The target is nucleoside diphosphate kinase.

Target sequence: MERTFTMVKPDGVRKSLAGEIIKRYESAGLKLIALKLVRLSQEKAEELYSIHKGKPFYNELVDFIISGPVVPMVLEGENAVNRVRDIMGATNPKEAAPGTIRGDFAEEISENIVHGADSVESANREIPVFFSEIELVD

Starting nanobody, numbered sequentially along its chain: QLQLVESGGGLVQAGGSMRLSCAASGTSTVAYAGWHRQAPGKQRELVAKIFIRATSYDDSVKGRFTISRDNTKNTVYLQMNSLKVEDTAVYYCAAYANPYDPEPYWGQGTQVTVSS

Backbone model:
């Protein structure tokens, strides 16, 4: 059974969307394996966004994700990585379909509510950044 | 795909002002935009950048240059005031439509020449 990482970003928490987002994932048949409400350290944010190192907006991206509390989650299900990303919607909210998280709630590409791992490889790297083995409830 | 077209360059006297525009064609709003410049015989350097609401400037242009954007026109601007001969360069716009793209899109550049 495939696992993926997703996270409610500070703008999603500020908009009180954590419950709505969890509901959408569970309504799609994805199983909640782990969940936290935390403030990310600089180091955790840099670990999460390591694929963006060297890009000119990297520091601003890290600054944004540490600017408020976040809700990292692990979800499990068939094709979980792609299913979570489909539920999230396109990265640019103006292109995200109605019925997706971003289509319904996001206003800007850079404040787009949620993060989701873009591949199984990324999910495997991102999950242990936030969760130890004993925190994953199978 | 994203295409970027710079405009607004030309000849200006030292101490003068000029505004560059970078029009992004396509349906995507740009996530990140930056202005770069390349003087003769020098490497291309980042001059100003904008991401979300955050702006940043090279020390050589702080207080003189302002980057801004108009999302309704999908256009990024560089307002250049108190121009110096040292600002003479080809100015290039760079943008990421999607932050996950490995490389930015680049415009063709516009020449800015500051005469003394």

Every structure and every effect on binding described here is a computational prediction, not a measurement.

## Mutant 1: S28N/F51H

What happens when the starting nanobody, our first reference, takes S28N/F51H in CDR1 and CDR2? Predicted binding is far weaker. In the reference, S28 hydrogen-bonds to target E95, and F51 rests against target F57, E60 and L61. The mutant cannot be placed reliably. A more polar ring may suit that largely hydrophobic patch poorly, but the two substitutions cannot be judged separately.

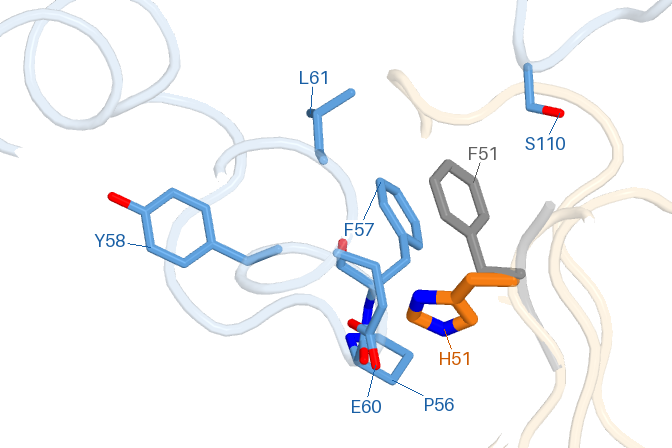
F51H overlaid on the reference pose, with the old side chain gray, the new one orange and target residues, including F57, E60 and L61, blue. Throughout, dashed lines are the polar contacts of just the one model drawn; the description keeps to bonds found in a majority of the models.

## Mutant 2: Y32L

How does Y32L in CDR1 fare? It brings a large predicted loss. The tyrosine lies against target P56 and F57, and with leucine no dependable complex emerges. Leucine is also hydrophobic, so the difficulty may be one of shape.

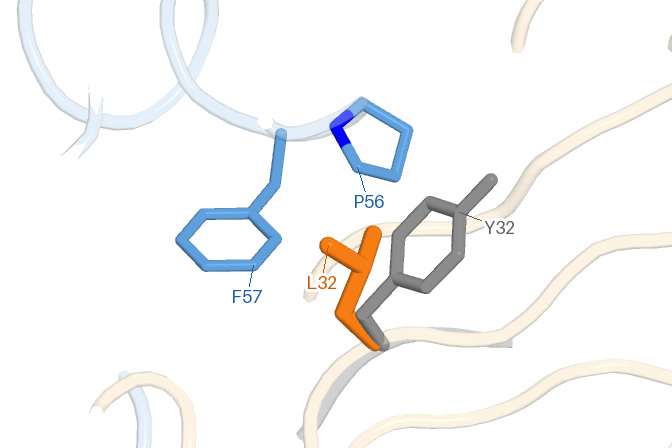
Y32L overlaid on the reference pose beside target P56 and F57.

## Mutant 3: R53A

What does removing a CDR2 charge with R53A do? Computed binding hardly moves, and the reference is retained. Arginine forms salt bridges with target E108 and E111, whereas alanine only grazes target S110. Those bridges may contribute little overall, as often happens when water competes for charged groups.

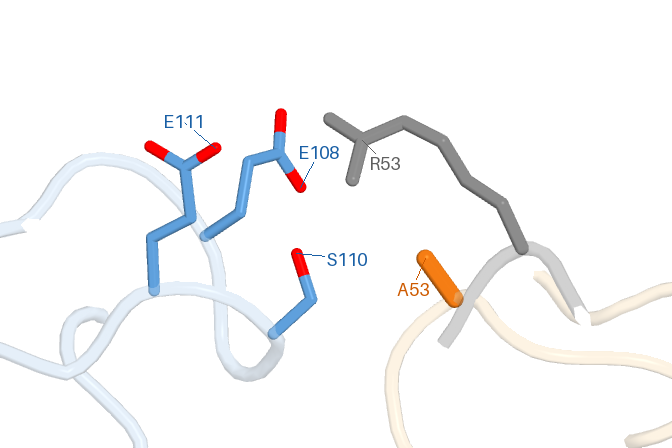
R53A with target E108, S110 and E111.

## Mutant 4: F51I

Does F51I, an aromatic-to-aliphatic substitution, make a difference? It is expected to reduce affinity. Phenylalanine covers target F57, E60 and L61, while the isoleucine mutant has no trustworthy pose. Hydrophobicity alone seems insufficient on this helical surface.

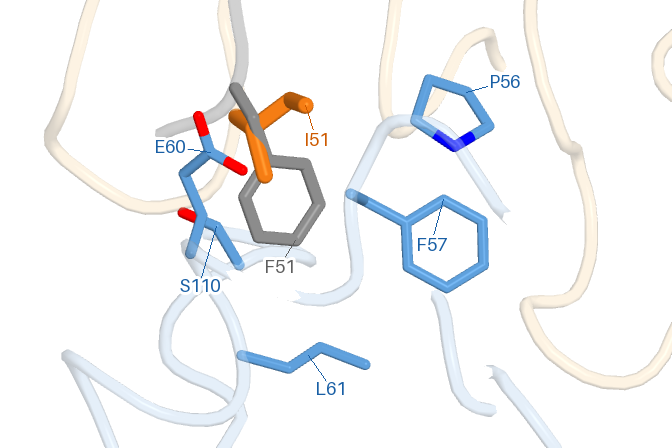
F51I near target F57, E60 and L61.

## Mutant 5: T29S/A54R

Which way does T29S/A54R, spanning CDR1 and CDR2, move the prediction? Computed binding goes up, and this mutant becomes the reference. T29 only brushes target N92 and I109, but S29 hydrogen-bonds to N92. A54 lightly touches target E60, and the longer R54 extends that faint contact to D63 and F64. Either the new bond or a positive charge near acidic residues could account for the gain.

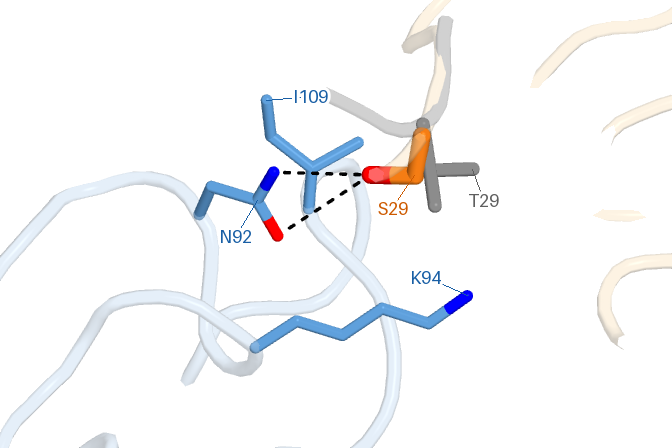
T29S with target N92, K94 and I109.

## Mutant 6: A97S

What comes of adding a hydroxyl in CDR3 with A97S? The result is a predicted loss. Alanine has no lasting contact with the target, and serine just reaches target I109. Nearby, the backbone of binder P99 loses a hydrogen bond to target H52, which suggests that the substitution acts indirectly by disturbing the loop.

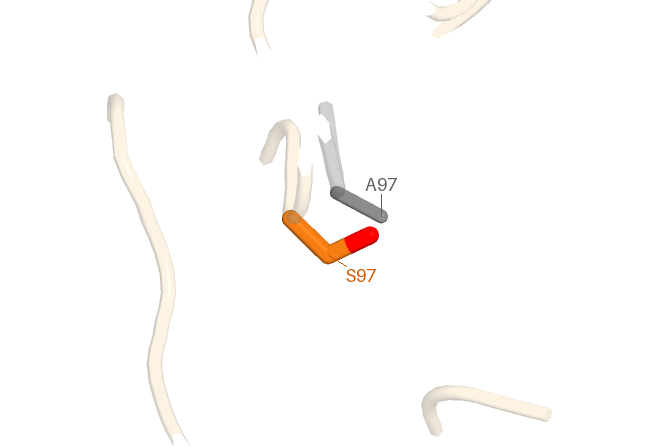
A97S, with no target residue close enough to be drawn.

## Mutant 7: F51L

How does the design respond to F51L in CDR2? Computed binding goes down sharply. The ring's packing against target F57, E60 and L61 gives way to an uncertain pose. Leucine branches at the same carbon as phenylalanine, but presumably cannot supply its broad, flat face.

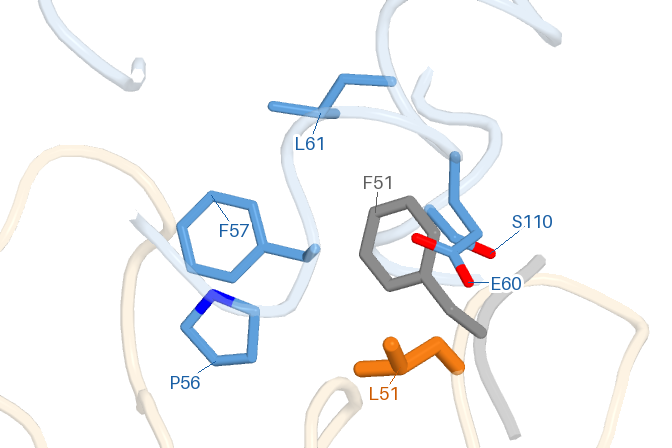
F51L beside target F57, E60 and L61.

## Mutant 8: Y32K

What if Y32K puts a positive charge in CDR1? This is expected to reduce affinity greatly, and the mutant has no convincing placement. The tyrosine's partners, target P56 and F57, are nonpolar and probably offer little to compensate a lysine drawn out of water.

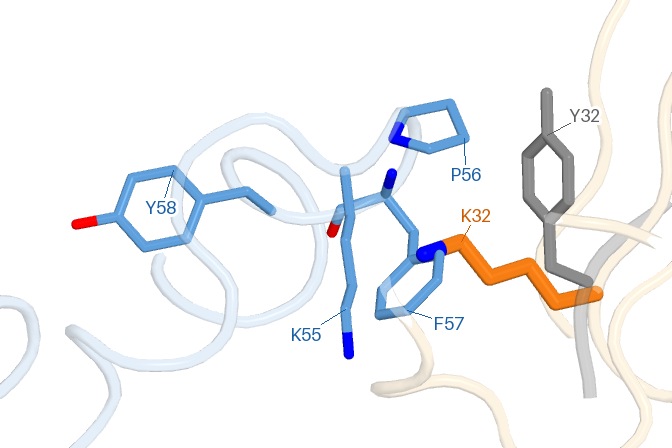
Y32K overlaid on the reference pose near target K55, P56 and F57.

## Mutant 9: I52G

What follows when I52G removes a CDR2 side chain altogether? Predicted binding is stronger, and the substitution joins the reference. Isoleucine sits against target F64 and S110, whereas glycine only skims target E108 and S110. Reduced contact does not itself explain a gain. Glycine may let the loop relax or make room for its neighbors.

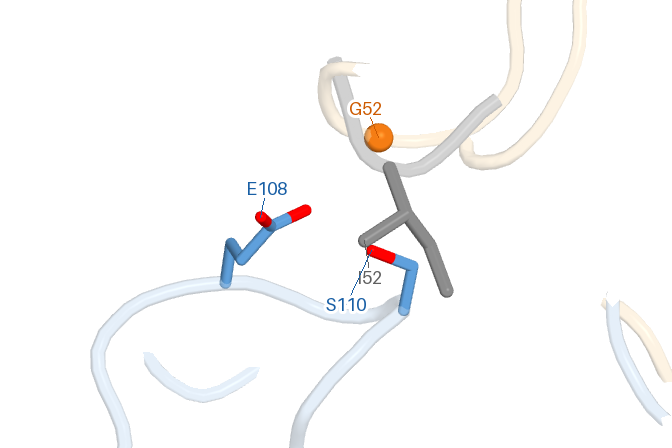
I52G with target E108 and S110, the earlier binder overlaid on the new pose.

## Mutant 10: Y96A

Where does trimming a CDR3 ring with Y96A lead? It leads to a predicted loss. Tyrosine spans target K55, P56 and F57, but alanine reaches only F57, and the nanobody shifts. Binder Y32 and K49 lose their contacts with target P56, and binder F51 leaves target F57. New contacts, including backbone hydrogen bonds from binder S28 to target K94 and binder G52 to target S110, apparently do not compensate.

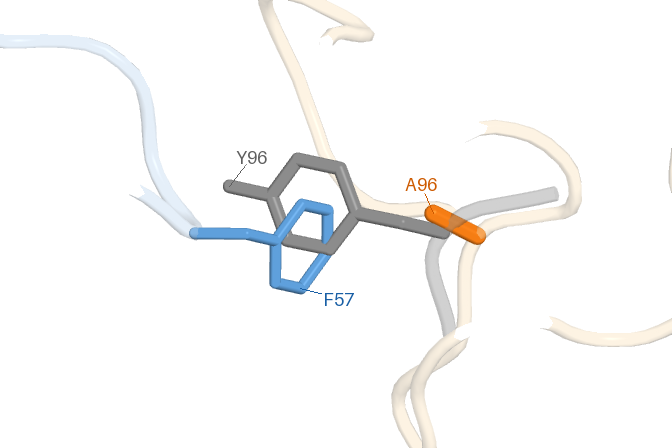
Y96A with target F57, the earlier binder overlaid on the new pose.

## Mutant 11: F51P/R54S

What is the effect of F51P/R54S, both in CDR2? Predicted binding is much weaker, with no reliable pose. In the reference, F51 meets target F57, L61 and S110, while R54 lies on target F64 and forms a salt bridge with target E111. The pair removes both ring and charge, and proline constrains the backbone, so several causes are possible.

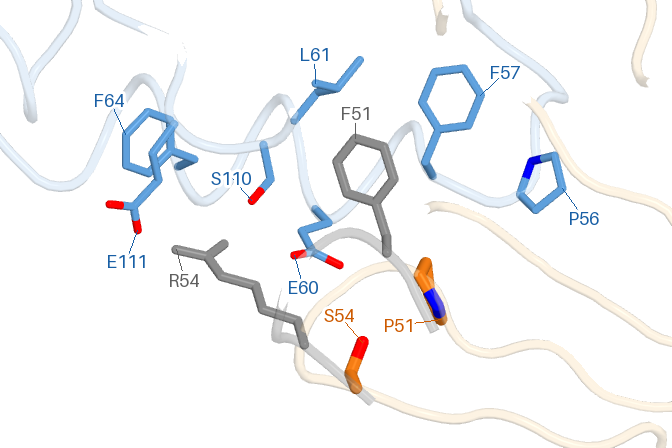
F51P/R54S with target F57, L61, F64, S110 and E111.

## Mutant 12: R53E/P99G

How does R53E/P99G, in CDR2 and CDR3, compare with the reference? Computed binding goes down. R53 forms a salt bridge with target E108; E53 makes a backbone hydrogen bond to it but brings like charges together. G99 keeps the backbone hydrogen bonds to target H52 and K55, yet lacks proline's packing against target F57, T91 and I109. Repulsion, lost packing or both may be responsible.

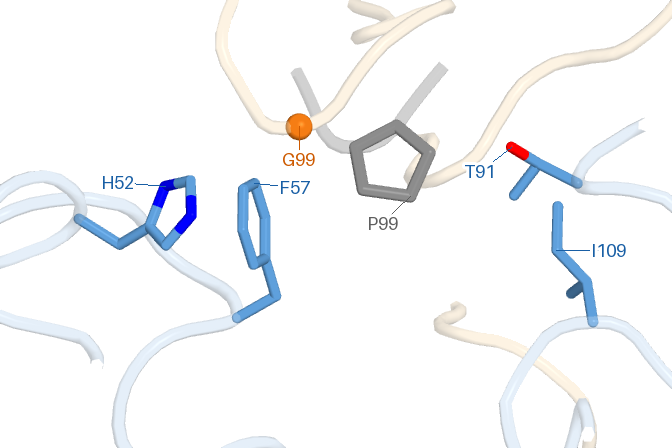
P99G with target H52, F57, T91 and I109.

## Mutant 13: P102E

Does an acidic substitution in CDR3, P102E, alter the picture? Predicted affinity stays about level, so it is not carried forward. Both residues make only glancing contact with target K55, and no salt bridge forms despite the opposite charges. Binder Y100 gains packing against target I51, to no evident benefit.

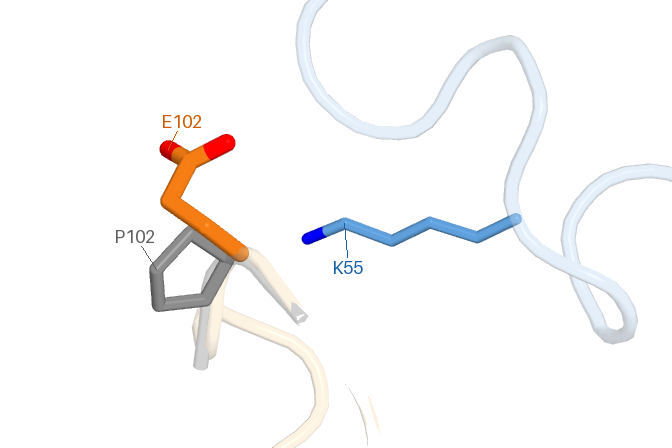
P102E beside target K55.

## Mutant 14: Y32V

What does Y32V do in CDR1? It leaves computed binding essentially unchanged, and the reference keeps its tyrosine. Valine retains target F57 and trades target P56 for I109. Elsewhere, binder K49 gains contact with target F57 and binder R53 pairs with target E107, while binder A31 leaves target I109. Backbone hydrogen bonding to target K55 passes from binder P99 and D101 to Y100. These adjustments may offset the missing ring, though they do not reveal why leucine fares so differently.

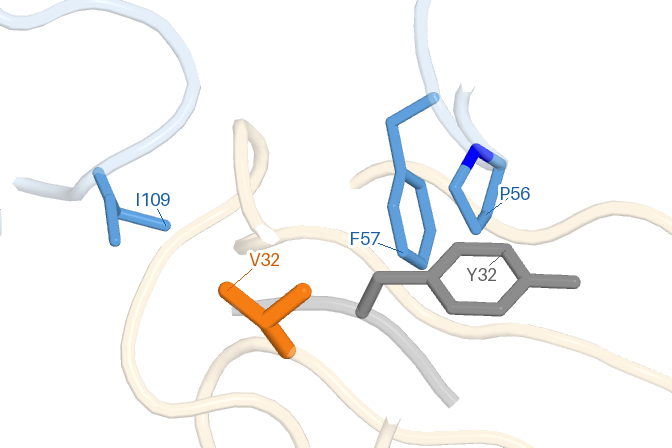
Y32V with target P56, F57 and I109.

## Mutant 15: F51T

And what of F51T, which places a small polar residue in CDR2? The predicted loss is large. Phenylalanine fits against target F57, L61 and S110, whereas threonine yields no credible pose. As with the other replacements here, the likely problem is the absence of a large nonpolar ring.

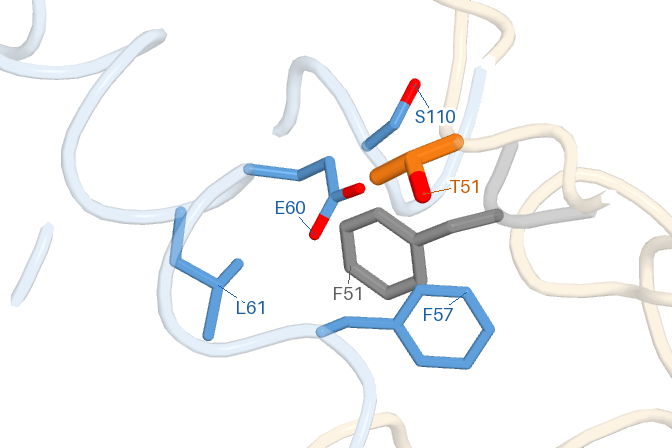
F51T near target F57, L61 and S110.

## Mutant 16: A31Y

What happens when A31Y adds bulk to CDR1? It is expected to enhance affinity greatly, and the mutant becomes the reference. Alanine contacts only target I109, while tyrosine also reaches target F57 and T91, plausibly filling space between the helix and neighboring loops. Binder R53 switches its salt bridge from target E108 to E107, binder Y100 settles against target I51, and binder P99 gives up target I109.

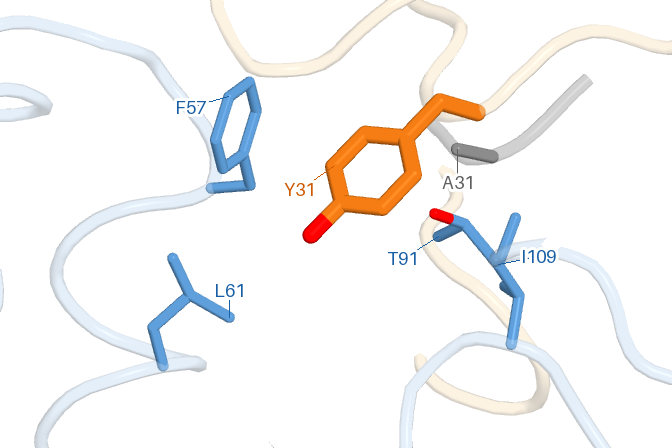
A31Y among target F57, L61, T91 and I109.

## Mutant 17: Y32I/P99H

How does Y32I/P99H, in CDR1 and CDR3, turn out? Computed binding falls steeply, and the pose becomes uncertain. In the reference, Y32 covers target P56 and F57, while P99 touches target F57 and hydrogen-bonds through its backbone to target H52 and K55. Either substitution could upset the packing around F57, and their effects cannot be separated.

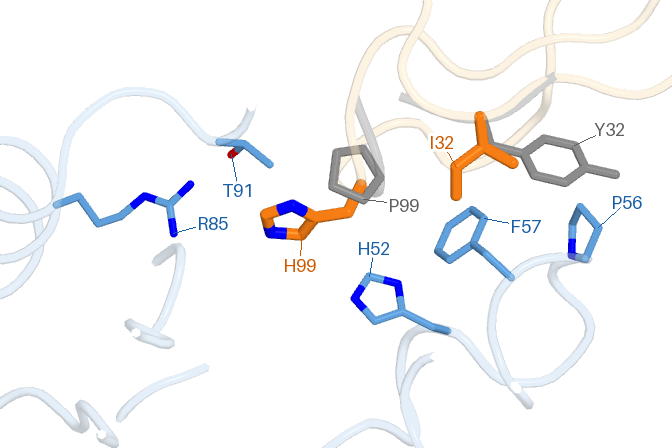
Y32I/P99H overlaid on the reference pose near target H52, P56 and F57.

## What the target wants

The best design carries T29S/A31Y/I52G/A54R. Its interface is modelled with confidence, and its predicted binding is far stronger than that of the start.

Final sequence: QLQLVESGGGLVQAGGSMRLSCAASGTSSVYYAGWHRQAPGKQRELVAKIFGRRTSYDDSVKGRFTISRDNTKNTVYLQMNSLKVEDTAVYYCAAYANPYDPEPYWGQGTQVTVSS

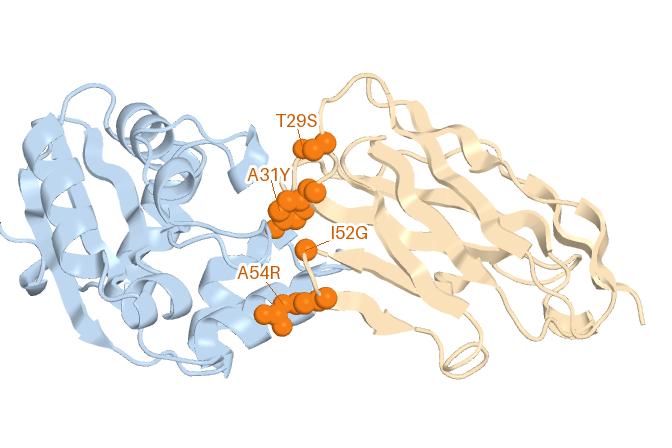
The final complex, with the target pale blue, the binder pale orange and side chains that differ from the start as orange spheres.

The predictions favor a binder that surrounds target F57 with rings, here Y31, Y32, F51, Y96 and P99. Tyrosine at binder position 31 gives the largest predicted gain, and no tested replacement matches phenylalanine at 51. Position 96 prefers tyrosine to alanine, position 32 accepts tyrosine or valine, and position 52 does better with glycine than with isoleucine.

Polar contacts ring this core in the favored model. Binder S28 and S29 hydrogen-bond to target E95, and S29 also to target N92. The CDR3 backbone engages target H52 and K55. Binder K49, R53 and R54 pair with target E60, E107 and E111, respectively, although R53 appears dispensable in the starting design.

The predictions argue against aliphatic or small polar residues at binder position 51, leucine or lysine at 32, and serine at 97. They also suggest caution over replacing P99 or making position 53 acidic, though that evidence comes only from paired substitutions.